Engineer: The surface this nanobody covers is a mostly helical patch, edged by strand and loop residues, on a Clostridium glycerophosphodiester phosphodiesterase.

The target is: MNILNIAHRGYSGKFDENTMIAFKKAIEYGADGIETDIQLSKDGVPVIIHDETLDRTTNGQGFVKDFTFDELKVFRTKSVGQVKELKKDVESNYTLEEIEHFNNNDGEEIPALEELLKLVAESDLKLLNLELKNSIVEYEGMEEKVLDMILKYGLMDRVIISTFNHLSLVKVRKLDSEIKLGALTETTLANVPRYLNDIKVQCYHPYFPSILNEEYMKEIKSGGIMVNPYTINTKDHMLKVIKAGVDCIITNEVELLNSILK

The starting nanobody is: EVQLVESGGGLVQPGGSLRLSCAASGFSIHHYAMAWFRQAPGKEREFVAESGRFGSTYYGASVVGRFTMSRDDSKNTVYLQMNSLRAEDTAVYYCAAQQYGNASGEYQYWGQGTLVTVSS

Predicted complex (target, then binder):
């Protein structure tokens, strides 16, 4: 059983989500892949940030789409959730090199997609899952821009493009017949193999509780579908999805998952 | 032999328009990201526009909204439509090609350039 460890927004259980340090540390700590989120700046640059707005994870406010990339580069991340708690005692929770990084930097920049693609192209990382954040904001030309950038770095064979906007997957398939696509859902979707075959999508990216049903998973697996649930962050949930026979586990907890899979 | 040959440069008044072409030979542009750069006298070369196989376009901040790049892979040619021209657009315009799968980000082929002069 060769289940892949996919770092959700990079190693986001320990470092600020969707930052270059989180991606570099995901690779350093042995993740098999990285999952991340793509928005467009006002001037059409693909950038890496989960929310449509800057407010939760940065010192900025407002919609990402309303800023040029040069303007976005001015903002810095702020630590939230678990990472904020861990940074209260850096000496206990981080290496000396990591502490030095935090001391030399006042938060992290919002990355361009191109920075991540260059990092991955120079590495042995097996898989890069790019989520298009085009369900709330409609980004004209996003699919073309992302596809061309993946091609530029020779990464077409190592990428899955995923989105909650399944019409965008249909569009990507019209542009390219071979790139792997992932259908993201929060709902328990009926007839998954037939649906995905009809839209020529290879991967199912469900919110994980639905695939803990053995009969449901058996049906999905019989269709040759890759099943890549999100977001699995506890040992208990990791064991359950491993037993269900998933292909990838999308997690904030790179090291915890590796301690289980190895 | 690989060649990129630009054409369509010339003298134009401020506010006017001009259309540049770049014909490629010796390779298929289908396998390349195609770009336009420009260089004014005494200045560094500046990125103008790029167009990819899947129809993406990217523009430099100084030209976005005024210039439109297109490509026609069947004719092995790229174009730059320049509208609302300004004196600061005066430069030699170069066509360039970057082979896909090159992590360096460098352009391997360059044309000899075509001069655009914007003057009243």
């Amino acid at each position: 059983m060769n289940i892949l460890n996919i770092a959700h927004r990079g190693y986001s259980g320990k470092f600020d989500e969707n930052t270059m340090i989180a991606f570099k540390k995901a690779i350093e700590y042995g993740a098999d892949g990285i999952e991340t989120d793509i928005q467009l700046s006002k001037d059409g640059v693909p950038v890496i940030i989960h929310d449509e707005t800057l407010d939760r994870t940065t010192n900025g406010q407002g919609f990402v789409k309303d800023f040029t990339f040069d303007e976005l580069k001015v903002f810095r991340t702020k630590s939230v959730g678990q990472v904020k708690e861990l940074k209260k005692d850096v000496e206990s929770n981080y290496t000396l090199e990591e502490i030095e990084h935090f001391n030399n930097n006042d938060g992290e920049e919002i990355p361009a997609l191109e920075e991540l693609l260059k990092l991955v192209a120079e590495s042995d990382l097996k898989l890069l899952n790019l989520e298009l954040k085009n369900s709330i904001v409609e980004y004209e030309g996003m699919e073309e821009k992302v596809l061309d950038m993946i091609l530029k770095y020779g990464l077409m064979d190592r990428v899955i493009i995923s989105t909650f906007n399944h019409l965008s997957l249909v569009k990507v398939r019209k542009l390219d017949s071979e790139i792997k696509l992932g259908a993201l859902t929060e709902t328990t979707l009926a007839n998954v193999p037939r649906y995905l075959n009809d839209i020529k999508v290879q991967c199912y990216h469900p919110y994980f509780p639905s695939i803990l049903n053995e009969e449901y998973m058996k049906e999905i697996k019989s269709g040759g579908i890759m099943v890549n649930p999100y977001t699995i962050n506890t040992k208990d949930h990791m064991l359950k999805v491993i037993k269900a026979g998933v292909d990838c586990i999308i997690t904030n907890e790179v090291e915890l998952l590796n301690s289980i899979l190895k | 032999e690989v060649q990129l040959v630009e054409s369509g440069g010339g003298l134009v008044q401020p506010g006017g328009s001009l259309r540049l072409s770049c014909a490629a030979s010796g390779f298929s542009i289908h396998h390349y990201a195609m770009a336009w750069f420009r260089q004014a006298p005494g200045k560094e070369r500046e990125f103008v526009a790029e167009s990819g196989r899947f129809g993406s376009t990217y523009y430099g901040a100084s030209v976005v909204g005024r210039f439109t790049m297109s490509r026609d892979d069947s004719k092995n040619t790229v174009y730059l439509q320049m509208n609302s021209l300004r004196a600061e657009d005066t430069a030699v315009y170069y066509c360039a090609a970057q082979q896909y799968g090159n992590a360096s980000g460098e352009y391997q082929y360059w044309g000899q350039g075509t001069l655009v002069t914007v003057s009243s």

How do they meet?

Analyst: Mainly through the binder's CDR2 and CDR3 loops, which lie against the target helix bearing Lys145, Asp148, Leu151 and Lys152. Numbering is sequential along each chain. All structures and outcomes here are computed predictions, untested by experiment.

Engineer: What do R53Y and Y58M do in CDR2?

Analyst: Together they give a predicted gain and are carried forward. Tyr53 keeps arginine's backbone hydrogen bond to target Asp148 and its contact with Leu151. Met58 gives up a hydrogen bond to target Lys145 and trades Met149 for Val45, while binder Ala103 picks up target Ala121. Flexible methionine may suit this largely nonpolar edge, but neither swap can take sole credit.

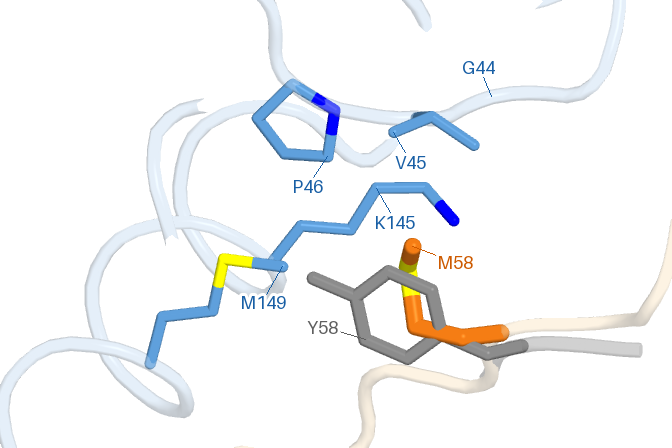
Y58M beside target Val45, Pro46, Lys145 and Met149, with the old side chain gray, the new one orange and target residues blue. In every panel, a dashed line is a polar contact in that particular model; only those that persist from model to model count as bonds in the text.

Engineer: And G52T with N102H?

Analyst: That variant scores far below the best design so far, with no reliable placement on the target. Beforehand, binder Gly52 grazes target Asp148, and binder Asn102 bonds backbone to backbone with target Lys152. Either loop could be disturbed.

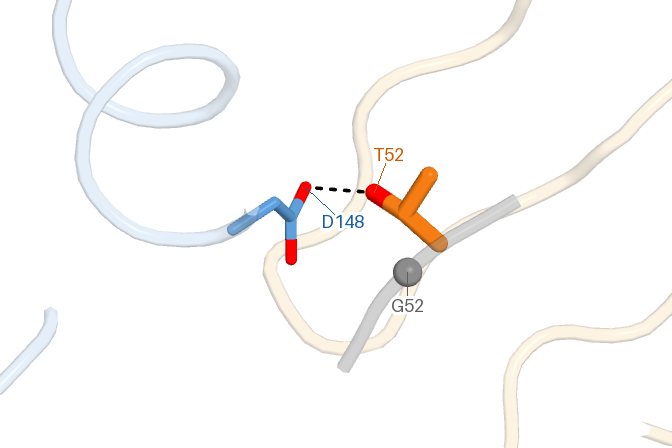
G52T beside target Asp148.

Engineer: What about Y53F with N102Y?

Analyst: It is a large predicted loss. Phe53 retains tyrosine's contacts, whereas Tyr102 loses the backbone bond to target Lys152 and only brushes it and Tyr153. That makes N102Y the likelier cause.

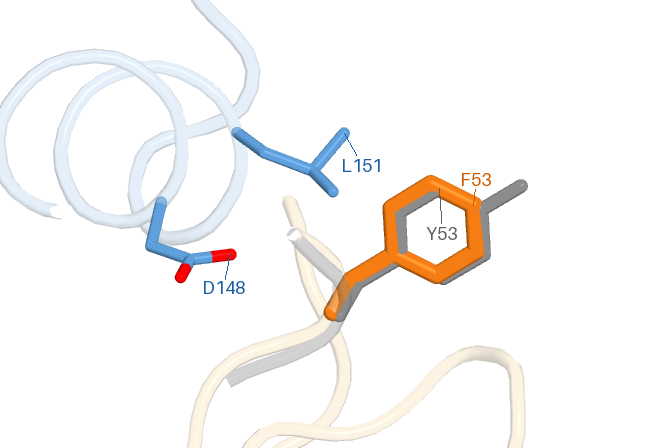
Y53F beside target Asp148 and Leu151.

Engineer: How do G52N and S56H fare?

Analyst: They are predicted to be very damaging, leaving no dependable pose. Binder Ser56 nestles against target Glu144 and Lys145 and hydrogen-bonds to Asp148. Larger residues at either position may crowd that aspartate.

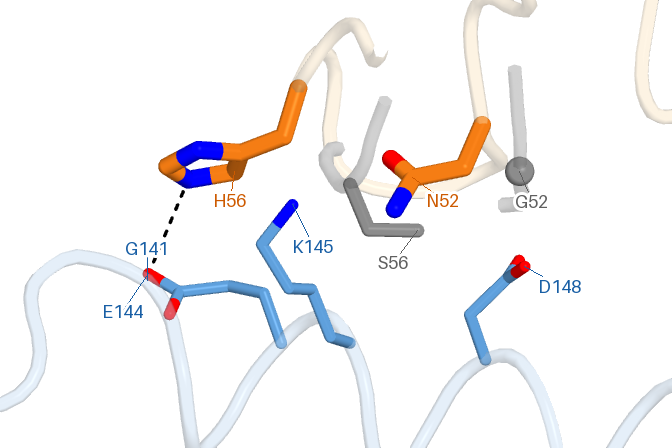
S56H and G52N near target Glu144, Lys145 and Asp148.

Engineer: Suppose Y53F comes with G55P?

Analyst: The pair scores far lower, and its placement is uncertain. Binder Gly55 lies lightly against target Asp148, and proline could restrict the loop there. Since Phe53 keeps its contacts in the earlier variant, suspicion falls on proline.

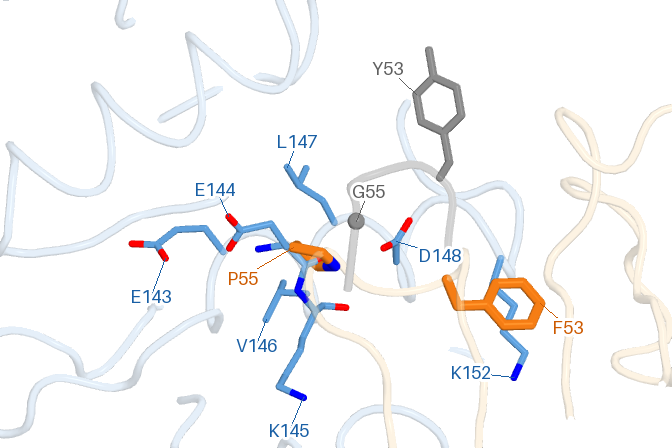
The Y53F and G55P variant overlaid on the earlier design's pose, near target Glu144, Lys145, Asp148 and Lys152.

Engineer: What of G52E with Y107F?

Analyst: A heavy predicted loss follows, with no trustworthy pose. Binder Tyr107 only skims target Lys152 beforehand. Glu52 would bring bulk and negative charge beside target Asp148, though its effect is not isolated.

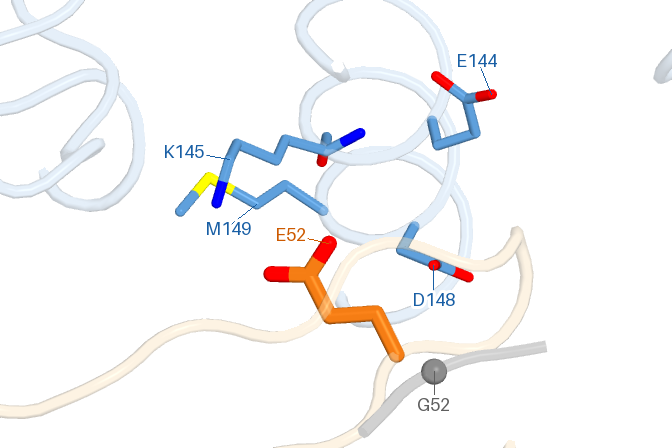
G52E overlaid on the earlier design's pose, near target Lys145, Asp148 and Met149.

Engineer: And S104E with Y107E, in CDR3?

Analyst: This scores far below the best design so far. The original residues graze target Lys118 and Lys152 respectively, but neither glutamate finds a steady partner. Binder Glu50 also loses its salt bridge to Lys152, and binder Met58 and Gln98 shed contacts, suggesting a wider shift.

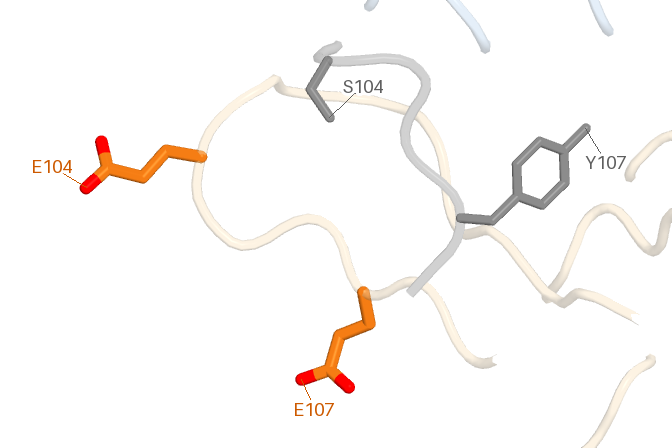
S104E and Y107E, with the old binder overlaid on the new pose and no target residue near enough to draw.

Engineer: What happens with S56K and S104V?

Analyst: They are predicted to be severely damaging. No clear pose emerges to explain why, but removing the binder's Ser56 hydroxyl, which bonds to target Asp148, is a plausible cost.

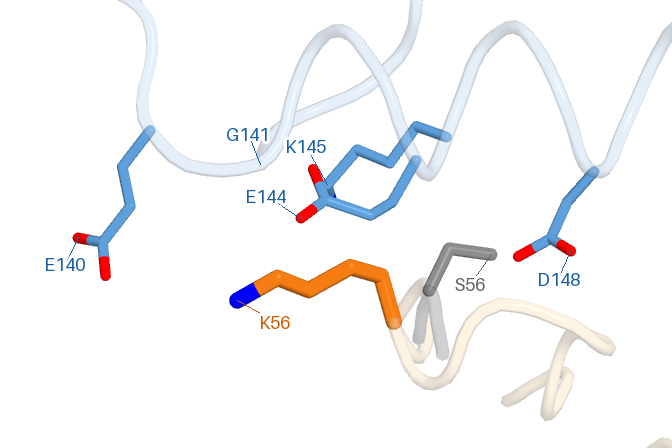
S56K near target Glu140, Glu144, Lys145 and Asp148.

Engineer: What does Q98V do alone?

Analyst: It is predicted to be advantageous and joins the best design so far. In CDR3, Gln98 rests against target Lys152, while valine hardly reaches it. Binder Glu50 now packs against that lysine besides forming its salt bridge, so the shorter side chain may leave the charged pair more room.

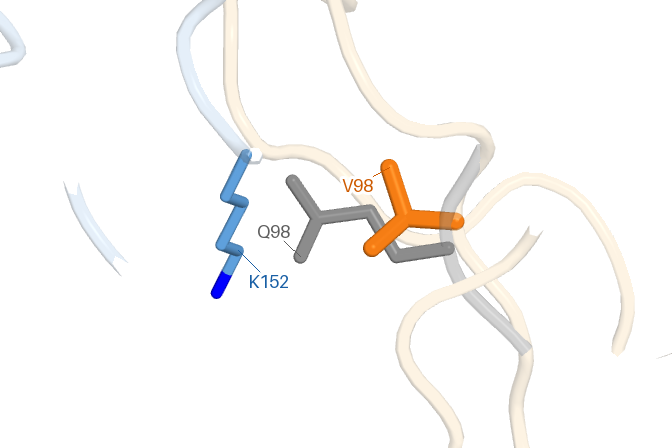
Q98V beside target Lys152.

Engineer: How about G101A with G105F?

Analyst: The predicted loss is large. Phe105 turns a light touch into packing against target Lys152 and Tyr153, but Ala101 loses glycine's backbone bonds to target Leu151 and Lys152, and the binder's Glu50 salt bridge disappears. The added packing apparently cannot replace those polar links.

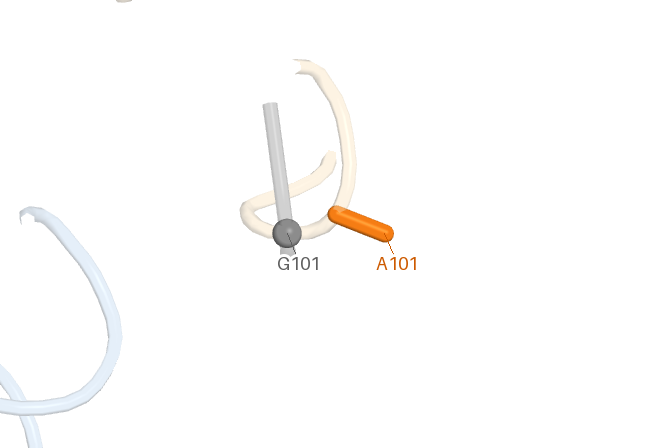
G101A, with the old binder overlaid on the new pose and no target residue within drawing range.

Engineer: And Q99K with A103P?

Analyst: This variant scores above the best design so far, so both swaps stay. Lys99, like glutamine, just brushes target Lys152. Pro103 touches target Ala121 more lightly than alanine does, while binder Met58 regains target Met149. Proline might steady CDR3, but the local contacts do not explain the gain.

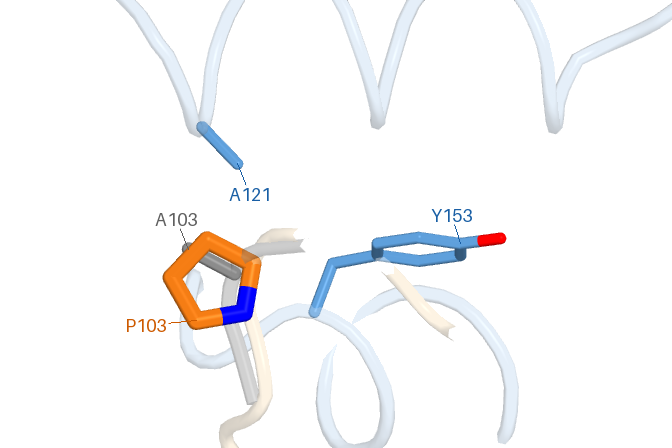
A103P beside target Ala121 and Tyr153.

Engineer: What about G55P by itself?

Analyst: It is predicted to be highly damaging, with no settled pose. Because binder Gly55 scarcely contacts target Asp148, its value probably lies in a backbone shape that proline cannot adopt.

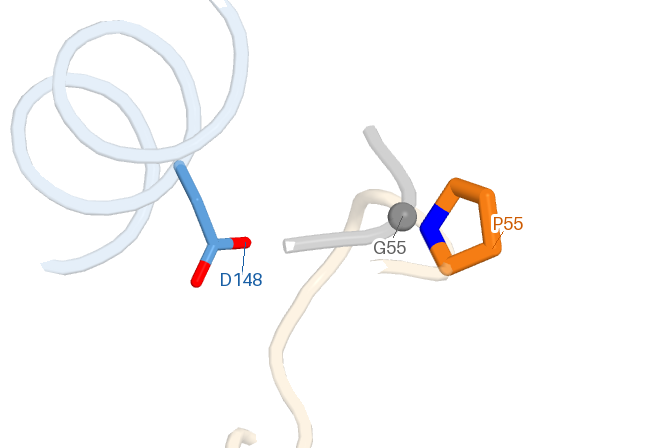
G55P beside target Asp148.

Engineer: And S56E alone?

Analyst: It scores far lower. Glu56 still lies against target Glu144 and Lys145, but loses serine's hydrogen bonds to Asp148 and puts a like charge near Glu144. Variants with histidine or lysine here also fall, so serine's size and hydroxyl probably matter beyond charge.

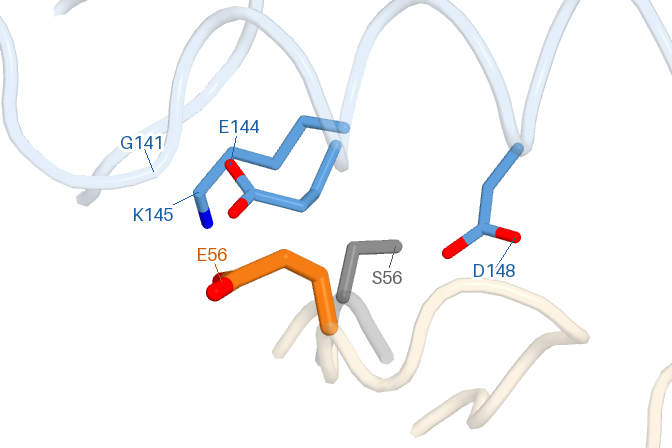
S56E near target Gly141, Glu144, Lys145 and Asp148.

Engineer: How does S104R compare?

Analyst: It is predicted to be tolerated, scoring about level, and is not adopted. Like serine, arginine only grazes target Lys118 and Tyr153, adding a faint touch on Glu122. Binder Tyr107 gains a hydrogen bond to target Lys152 without evident benefit.

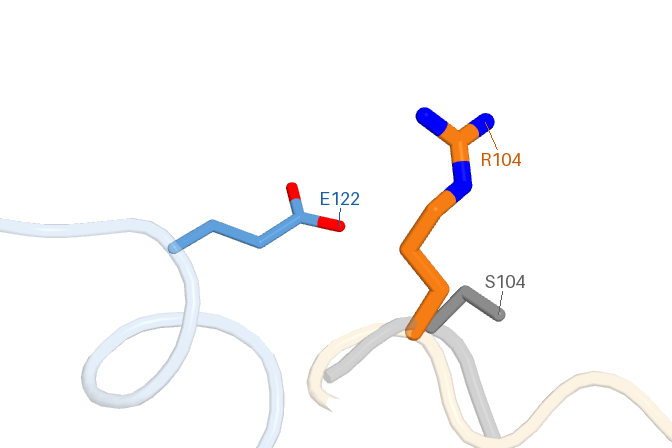
S104R beside target Glu122.

Engineer: What comes of G52L with S104D?

Analyst: A steep predicted loss. Leu52 presses against target Asp148, while binder Phe54 loses target Leu151 and Met156, and binder Met58 loses target Lys145. Asp104 stays peripheral. Every variant replacing Gly52 scores far lower, which suggests there is little room, although each carries another swap.

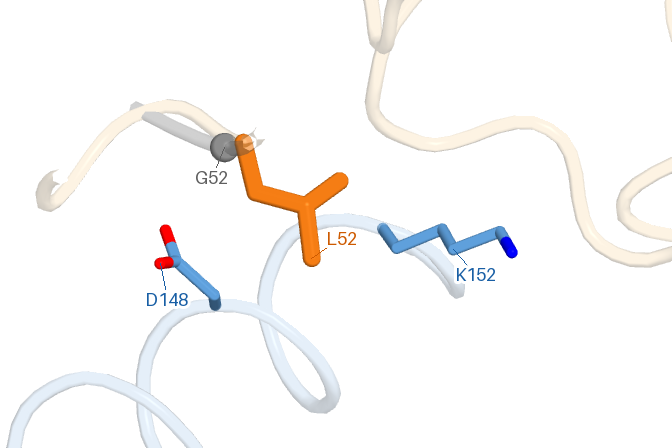
G52L beside target Asp148 and Lys152.

Engineer: And Y53V with S104N?

Analyst: That pair is predicted to be strongly damaging. Val53 keeps the backbone bond to target Asp148 but loses Leu151, and binder Phe54 loses target Glu144. Asn104 makes only glancing contacts, and binder Tyr100 gains target Lys152. Arginine, tyrosine and phenylalanine all reach Leu151, so valine may be too short.

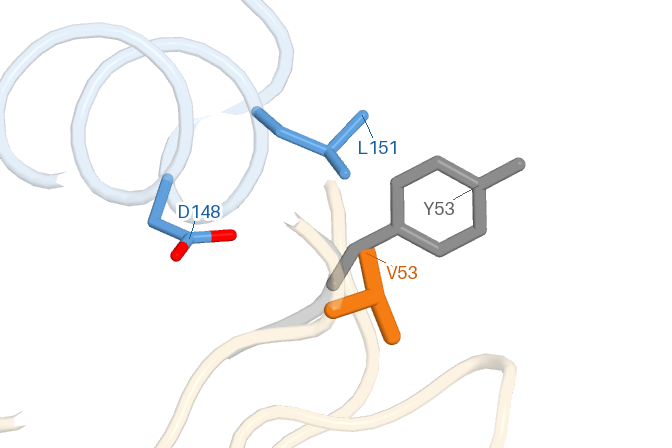
Y53V beside target Asp148 and Leu151.

Engineer: What about E50D with M58L?

Analyst: It scores below the best design so far and is set aside. Asp50 keeps the charge but loses target Lys152, probably because it is one carbon shorter. Branched Leu58 holds target Val45 and adds Gly44, but loses Pro46, Lys145 and Met149. Either swap could contribute.

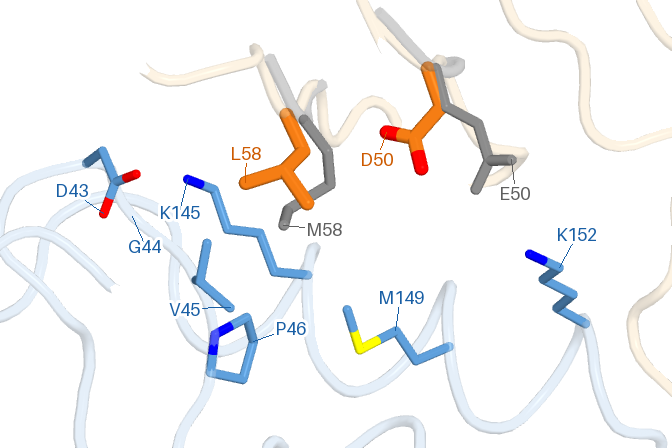
M58L and E50D near target Gly44, Val45, Pro46, Lys145, Met149 and Lys152.

Engineer: Which design is best overall?

Analyst: The one carrying R53Y, Y58M, Q98V, Q99K and A103P, which scores far above the start and has a confidently predicted interface.

Its sequence is: EVQLVESGGGLVQPGGSLRLSCAASGFSIHHYAMAWFRQAPGKEREFVAESGYFGSTMYGASVVGRFTMSRDDSKNTVYLQMNSLRAEDTAVYYCAAVKYGNPSGEYQYWGQGTLVTVSS

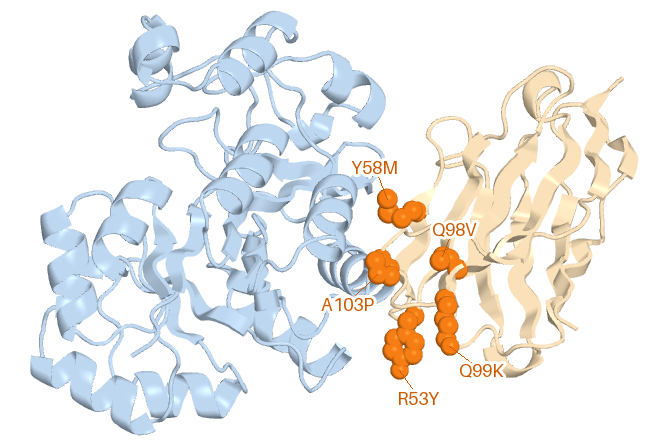
The whole final complex, with the target pale blue, the binder pale orange and side chains differing from the start as orange spheres.

Engineer: So what does this target want from a binder?

Analyst: The predictions favor a CDR2 fitted closely around target Asp148, with hydrogen bonds from binder Ser56 and the backbone at positions 53 and 54. Position 53 appears to need enough length to reach target Leu151. Binder Phe54, never swapped, spreads its ring across a patch including target Leu147, Leu151, Met156 and Leu175, while flexible Met58 on the binder covers target Val45, Pro46 and Met149.

At target Lys152, they favor the reach of binder Glu50, a compact valine at 98, and backbone bonds from Gly101 and Asn102. Binder Lys99 and Pro103 are supported only as a pair.

They argue against proline at binder position 55 and glutamate at 56. Less directly, paired swaps warn against bulk at 52 or 56, replacing 101 or 102, shortening 50 or 53, and adding acidic residues at 104 and 107.